# Variants of a minibinder against a structural phage protein

Target, a structural phage protein: MIPFDQVEAYVGDFLSELHGRGLGGNIVKDSPAQLVYPERALWTGEQHQLAFLGEPEDYRLELRRIEGGHWEAIREERDPDRFNLLIIDLCVKEG

Starting binder: SIFRAVFRMIDEYPEVGEAFDRFIRALGNPSSSTEEKVEALDRFDQALQRVVAKNPQYRKEDFDLLREGVEMIKRRSQ

The predicted pose of the binder on its target:
């Protein structure tokens, strides 16, 4: 299990590895957090957002899509490894 | 923490690194089809599985998640 205080770095390091090896354009490295506690935006792009939220004992990761000016969660995972697989899926589908 | 192990294997095992590089190039190529990207991902997973099979320090159960994820991506690509 990835501890709550390491989740942001774990997913962020994964994104950095992808970007460092040439996966660019549509997935940009995290900017300063755009969401206030208890939510944290791990990454925000034009069409999608990756978010980390909840409490140390019960956290989740959300894949969000922009819908009518709002971020709408379309997928959710409680395991950062499964979430990194969702990121791969997004990269395959959206390029 | 499977992906920490995955990135170490990319660096340490040339067959894994080469398969990963091909996958990344397919993702970055506008001319690549979704099917080509999925095939490159599948080849990368196969390279990882071969290394896992030969090296007892890796827990096979940890890499079942990756195999399952790749299968899910293949189904969603249809």
């Amino acid at each position: 299990m990835i501890p709550f205080d390491q989740v942001e770095a774990y997913v962020g390091d994964f994104l950095s590895e992808l970007h460092g090896r040439g996966l660019g354009g549509n997935i940009v490295k995290d900017s300063p957090a755009q969401l206030v506690y208890p939510e944290r935006a791990l990454w925000t792009g034009e069409q999608h957002q990756l978010a980390f939220l909840g409490e140390p004992e019960d956290y989740r990761l959300e894949l969000r899509r922009i819908e009518g000016g709002h971020w709408e969660a379309i997928r959710e995972e409680r395991d950062p490894d499964r979430f990194n697989l969702l990121i791969i899926d997004l990269c395959v589908k959206e390029g | 923490s499977i992906f920490r192990a995955v990135f170490r294997m990319i660096d340490e095992y040339p067959e894994v690194g080469e398969a990963f590089d091909r996958f990344i190039r397919a993702l970055g190529n506008p001319s690549s089809s979704t099917e080509e990207k999925v095939e490159a991902l599948d080849r990368f997973d196969q390279a990882l599985q071969r290394v896992v099979a030969k090296n007892p320090q890796y827990r096979k159960e940890d890499f079942d998640l990756l195999r399952e994820g790749v299968e899910m991506i293949k189904r969603r690509s249809q």

The structures and binding outcomes given here are all predictions, with no affinity measurements behind them.

## Phe3Val and Leu65Ala

Phe3Val with Leu65Ala greatly reduced predicted binding relative to the starting binder, which remained the reference. Binder Phe3, in helix 1, had lain against target Phe14, Asp81, Asn84, Leu85 and Ile88, and binder Leu65, in helix 4, against target Asp81, Arg82 and Leu85. The mutant could not be placed reliably, perhaps because the smaller side chains buried too little surface.

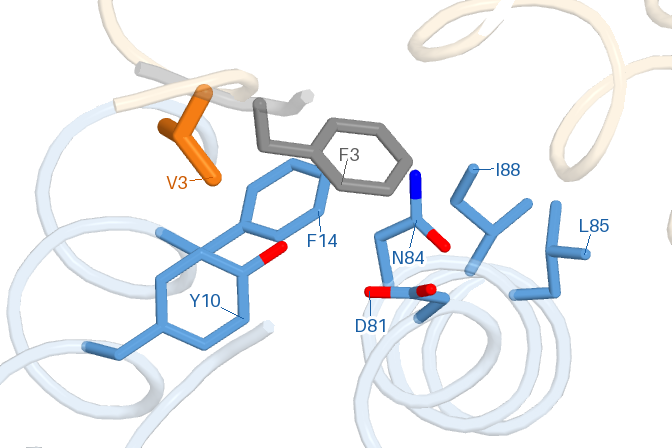
Phe3Val is shown near target Tyr10, Phe14 and Ile88, with the old side chain gray, the new one orange and target residues blue. In every panel, a dashed line is a polar contact in that particular model; only those that persist from model to model count as bonds in the text.

## Phe3Leu and Leu66Val

A large predicted loss followed Phe3Leu and Leu66Val. Binder Leu3 reached only target Phe14 and Asn84, and the backbone hydrogen bond to target Tyr10 was gone. In helix 4, binder Leu66 had grazed target Leu85, whereas valine made no lasting contact. Although hydrophobic, leucine probably could not replace the broad face of the phenyl ring.

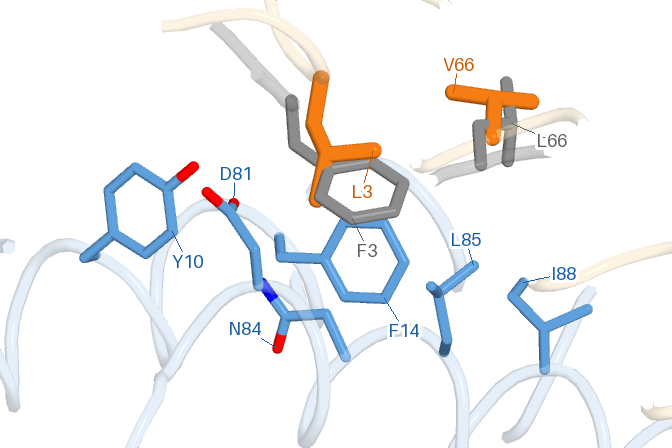
Phe3Leu and Leu66Val are shown with target Tyr10, Phe14, Asn84 and Leu85.

## Leu41Phe, Leu65Tyr and Arg76Glu

Leu41Phe, Leu65Tyr and Arg76Glu together reduced predicted binding. Binder Phe41, in helix 3, still met target Ile88, and binder Tyr65 kept leucine's contacts while adding a hydrogen bond to target Asp79. In helix 4, binder Arg76 had been near target Arg75; glutamate instead formed a salt bridge with target Lys93 but approached target Asp89. Repulsion there may have offset the new bonds.

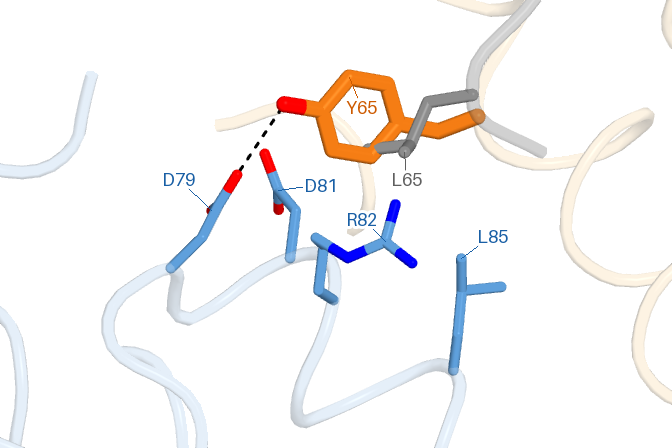
Leu65Tyr is shown with target Asp79, Asp81, Arg82 and Leu85.

## Ser1Leu, Phe3Tyr and Leu65Arg

With Ser1Leu, Phe3Tyr and Leu65Arg, predicted binding was sharply reduced. The binder's N-terminal Leu1 stayed on target Tyr10 and also reached target Ile2. However, binder Tyr3 no longer contacted target Leu85 or Ile88, and binder Arg65 traded leucine's packing for a salt bridge with target Asp79. The added polar groups may have suited this hydrophobic patch poorly.

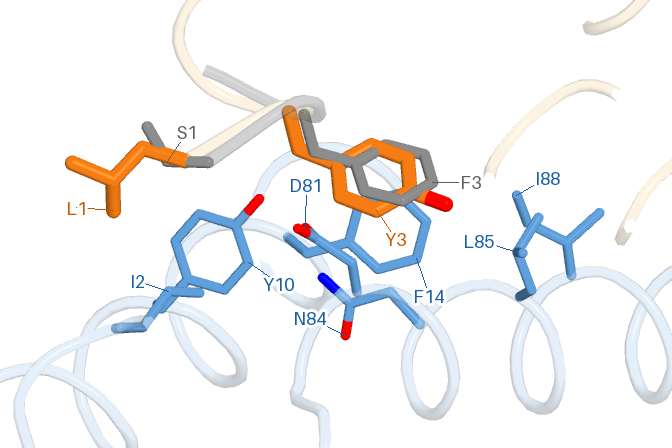
Phe3Tyr and Ser1Leu are shown with target Ile2, Tyr10, Phe14 and Leu85.

## Phe3Met and Arg76Trp

The Phe3Met, Arg76Trp mutant showed a large predicted loss. It yielded no dependable complex, so its contacts could not be assessed. Removing the binder's positive charge near target Arg75 might have relieved repulsion, but flexible methionine may have been a poor substitute for the rigid ring beside target Phe14.

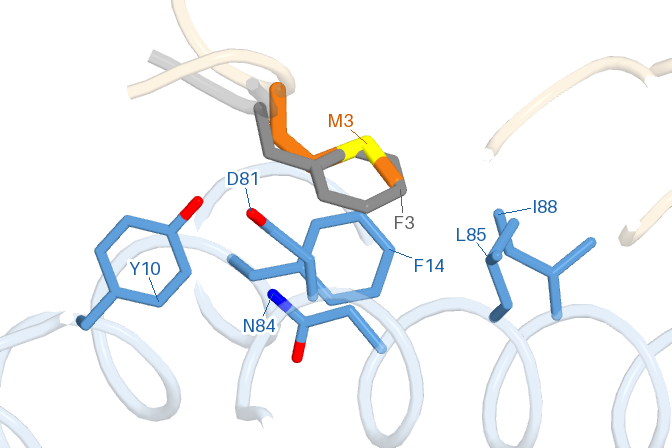
Phe3Met is shown with target Phe14, Asn84, Leu85 and Ile88.

## Phe3Val and Arg76Ile

Pairing Phe3Val with Arg76Ile also strongly reduced predicted binding, and the binder's placement was again uncertain. Valine at binder position 3 had now fared alike with different companion edits. This pointed to the missing ring as a shared cause, without excluding a cost from Arg76Ile.

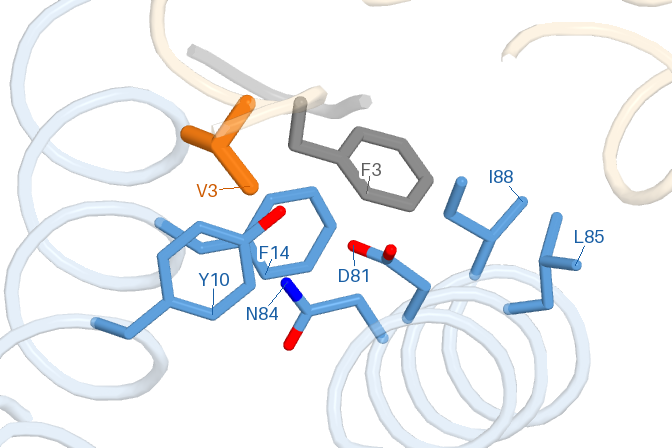
Phe3Val is shown near target Phe14, Leu85 and Ile88, with the mutant superimposed on the reference pose.

## Ile10Glu, Asp11Gly and Ile73Trp

Ile10Glu, Asp11Gly and Ile73Trp produced a large predicted loss. In helix 1, binder Gly11 lost aspartate's salt bridge to target Arg21. Binder Glu10 took it over, where isoleucine had made little contact, but sat near the like charge of target Glu17. In helix 4, binder Ile73 had rested on target Ile88 and Asp89, whereas tryptophan only brushed Leu85 and Asp89. Poorer packing, repulsion and glycine's low helix propensity could each have contributed.

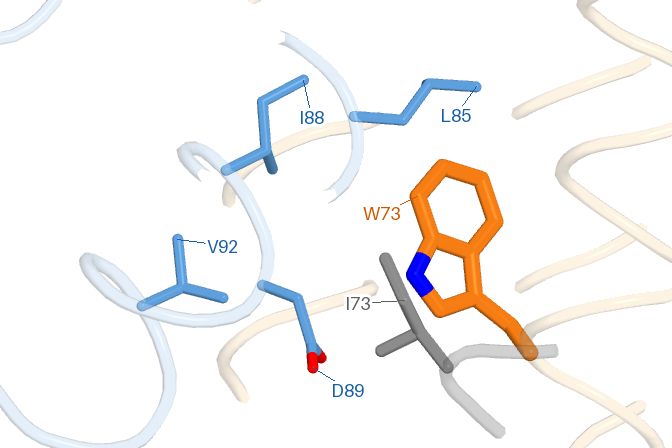
Ile73Trp is shown with target Leu85, Ile88, Asp89 and Val92.

## Ile2Asn and Leu41Met

After Ile2Asn and Leu41Met, predicted binding was reduced. Binder Ile2, at the start of helix 1, had contacted target Asp81 and made a backbone hydrogen bond to target Tyr10; asparagine scarcely reached either. Binder Met41 preserved the contact with target Ile88, making position 2 the likelier source of the loss. New salt bridges elsewhere apparently did not compensate.

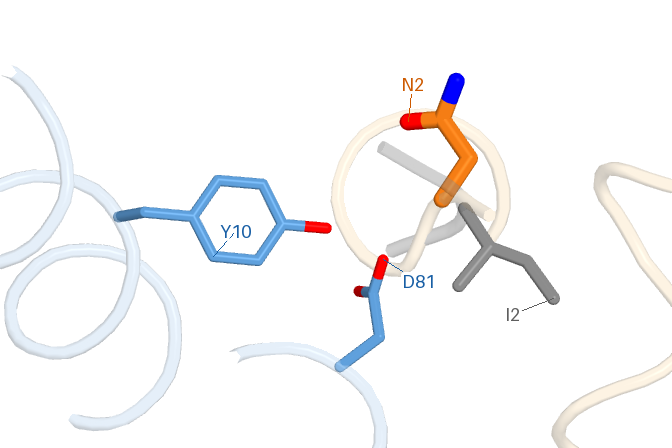
Ile2Asn is shown with target Tyr10 and Asp81.

## Phe20Leu, Ile24Val and Leu27Tyr

The helix 2 edits Phe20Leu, Ile24Val and Leu27Tyr gave a predicted loss, leaving the starting binder as the reference. Binder Leu20 stayed against target Arg21, but binder position 24 shifted from target Arg21 and Gly22 to Leu23. Binder Leu27 had spanned target Leu23, Cys91 and Val92, of which tyrosine retained only Val92. The helix probably fitted this surface less closely.

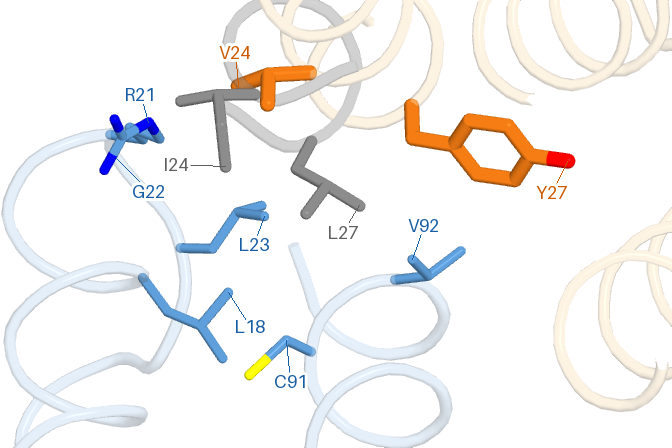
Leu27Tyr and Ile24Val are shown with target Arg21, Gly22, Leu23, Cys91 and Val92.

## Gly28Lys and Leu66Phe

Gly28Lys and Leu66Phe greatly improved predicted binding, and both were carried into a new reference. In helix 2, binder Gly28 had made no persistent contact, whereas lysine hydrogen-bonded to the backbone of target Arg21 and lay against target Leu23. Its long aliphatic stem and terminal amine plausibly suited both roles. Binder Phe66 engaged target Leu85 more fully than leucine had, and binder Glu68 gained a salt bridge with target Arg82. Neither edit was tested alone.

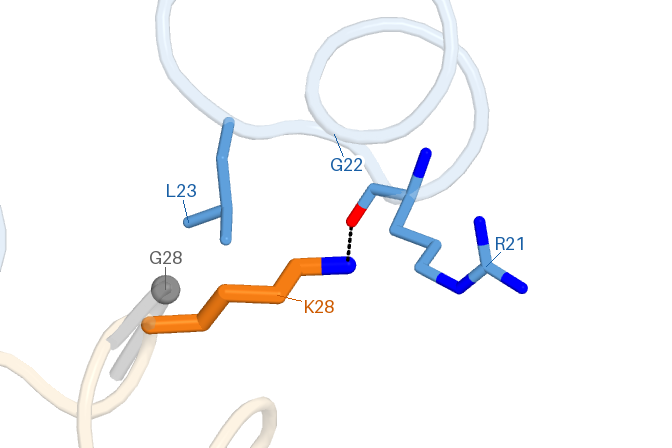
Gly28Lys is shown with target Arg21, Gly22 and Leu23.

## Ser1Lys, Arg4His and Phe7Leu

Ser1Lys, Arg4His and Phe7Leu brought a large predicted loss against the new reference. Binder Lys1 replaced serine's packing on target Tyr10 with backbone hydrogen bonds to Tyr10 and Asp81. Binder His4 stayed on target Tyr10 and added a hydrogen bond to Asp13. Further along helix 1, binder Leu7 kept target Glu17 but lost Phe14, suggesting that aromatic packing mattered more than the extra polar bonds.

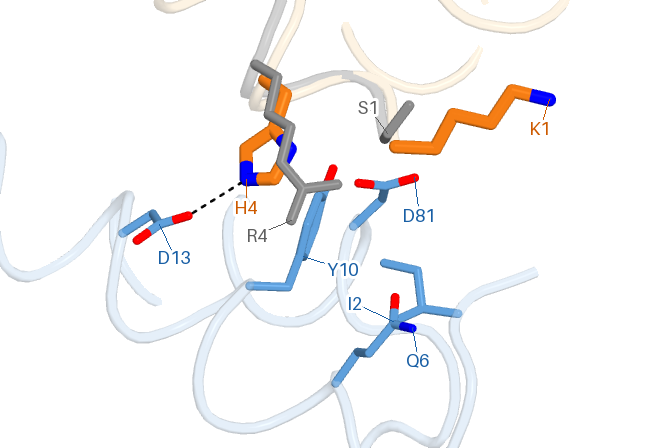
Ser1Lys and Arg4His are shown with target Tyr10, Asp13 and Asp81.

## Phe3Leu, Glu68Leu and Ser77Trp

For Phe3Leu, Glu68Leu and Ser77Trp, predicted binding was greatly reduced, and no reliable binding mode emerged. The binder lost both the Phe3 ring and the Glu68 carboxylate that had paired with target Arg82, and either could have mattered. Binder Ser77, late in helix 4, had only skimmed target Lys93; the effect of tryptophan there remained unclear.

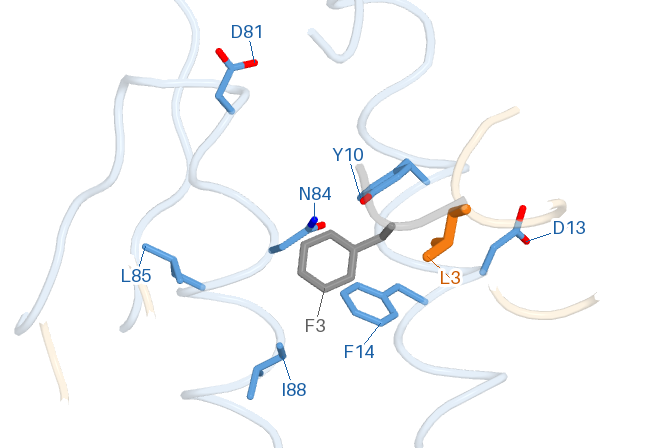
Phe3Leu is shown with target Tyr10, Phe14, Leu85 and Ile88.

## Phe7Asp and Leu41Ala

Combining Phe7Asp with Leu41Ala led to a large predicted loss. The complex was too uncertain for new contacts to be assigned. Binder Phe7 had covered target Phe14 and Glu17, so aspartate would be expected to remove packing and bring like charges together. Binder Ala41 was probably too short to reach target Ile88.

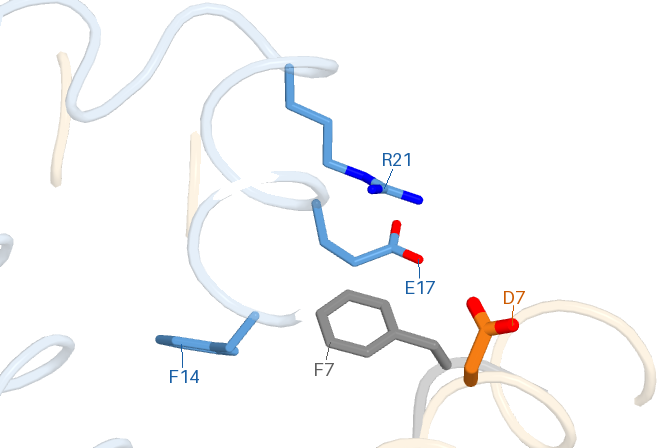
Phe7Asp is shown near target Phe14, Glu17 and Arg21, with the mutant superimposed on the reference pose.

## Phe23Met and Val38Ile

Phe23Met and Val38Ile left predicted binding essentially unchanged and were not retained. Binder Phe23, in helix 2, had contacted target Ile88 and Val92, while methionine held neither. In helix 3, binder Ile38 settled against target Val92, which the shorter valine had hardly reached. The two effects may have cancelled.

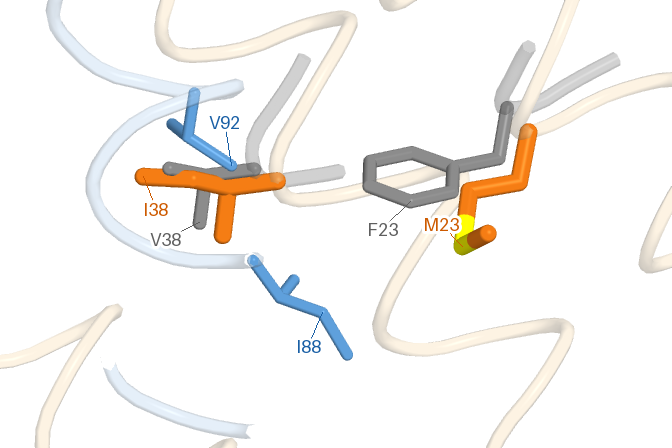
Phe23Met and Val38Ile are shown with target Ile88 and Val92.

## Ile2Gly and Leu27Phe

Ile2Gly with Leu27Phe strongly reduced predicted binding. Binder Phe27 kept leucine's partners and added target Gly95. Binder Gly2, however, lost isoleucine's packing and its backbone hydrogen bonds to target Tyr10 and Asp81, and the neighbouring Phe3 disengaged from target Tyr10, Asp81 and Asn84. Glycine may have loosened the start of helix 1.

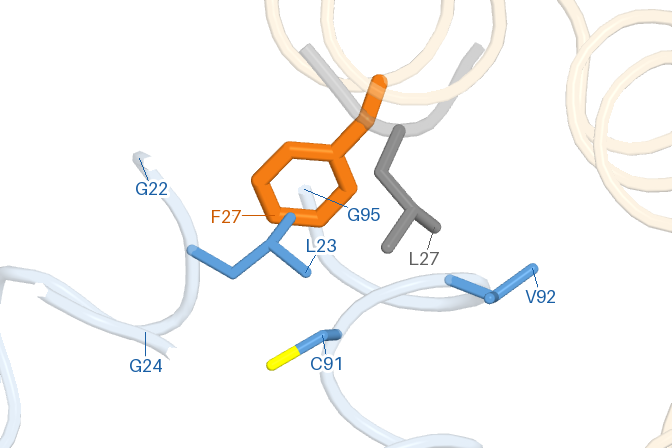
Leu27Phe is shown with target Leu23, Cys91, Val92 and Gly95.

## Ile2Leu, Phe66Leu and Gly69Met

Ile2Leu, Phe66Leu and Gly69Met gave a predicted gain, and this mutant became the reference. Binder Leu2 kept isoleucine's interactions and also reached target Leu85. Restoring binder Leu66 left only a marginal contact with that residue, but Met69, in the same binder helix, covered target Leu85 and Ile88 where glycine had offered almost nothing. This added packing may have outweighed the loss of the Phe66 ring and of binder Glu68's salt bridge, although the edits were not separated.

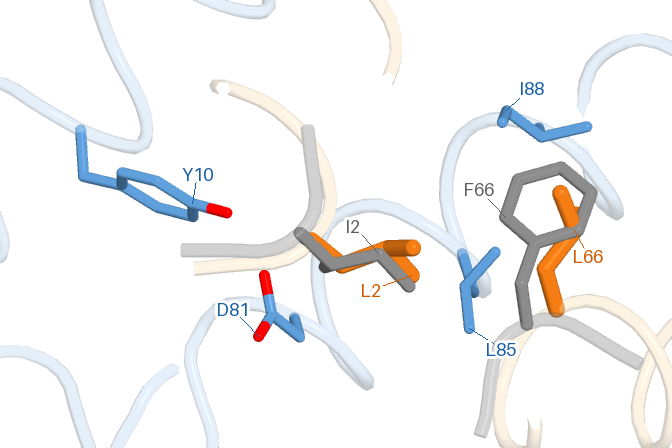
Ile2Leu and Phe66Leu are shown with target Tyr10, Asp81, Leu85 and Ile88.

## Ile2Leu, Gly28Lys and Gly69Met in combination

The best design overall differed from the starting binder by Ile2Leu, Gly28Lys and Gly69Met, and its predicted binding was greatly improved.

Final binder: SLFRAVFRMIDEYPEVGEAFDRFIRALKNPSSSTEEKVEALDRFDQALQRVVAKNPQYRKEDFDLLREMVEMIKRRSQ

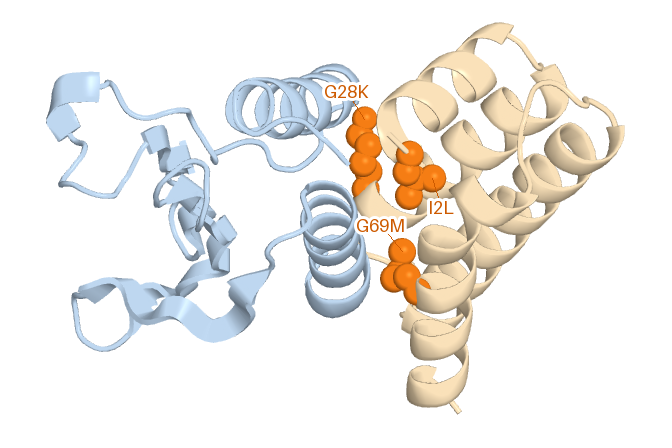
The whole final complex is shown with the target pale blue, the binder pale orange and side chains differing from the start as orange spheres.

The predictions favored a binder that covered target Phe14, Leu85, Ile88 and Val92 with closely fitting hydrophobic side chains. In binder helix 1, this meant phenylalanine at positions 3 and 7, and leucine or isoleucine at position 2, with the backbone hydrogen bonds to target Tyr10 and Asp81 intact. In helix 2, binder Phe20, Ile24 and Leu27 covered the surface from target Arg21 to Val92, and Lys28 supplied a long hydrogen-bond donor for the target backbone. In helix 4, the favored design placed Met69 on target Leu85 and Ile88, flanked by the binder's aliphatic Leu65 and Ile73.

The predictions disfavored mutants that replaced binder Phe3, even with tyrosine, removed the ring at position 7, or put glycine or asparagine at position 2. Acidic side chains near target Glu17 or Asp89 also accompanied predicted losses, and extra polar bonds did not by themselves appear to repay lost packing. Because every mutant combined edits, these preferences for individual positions remained inferences.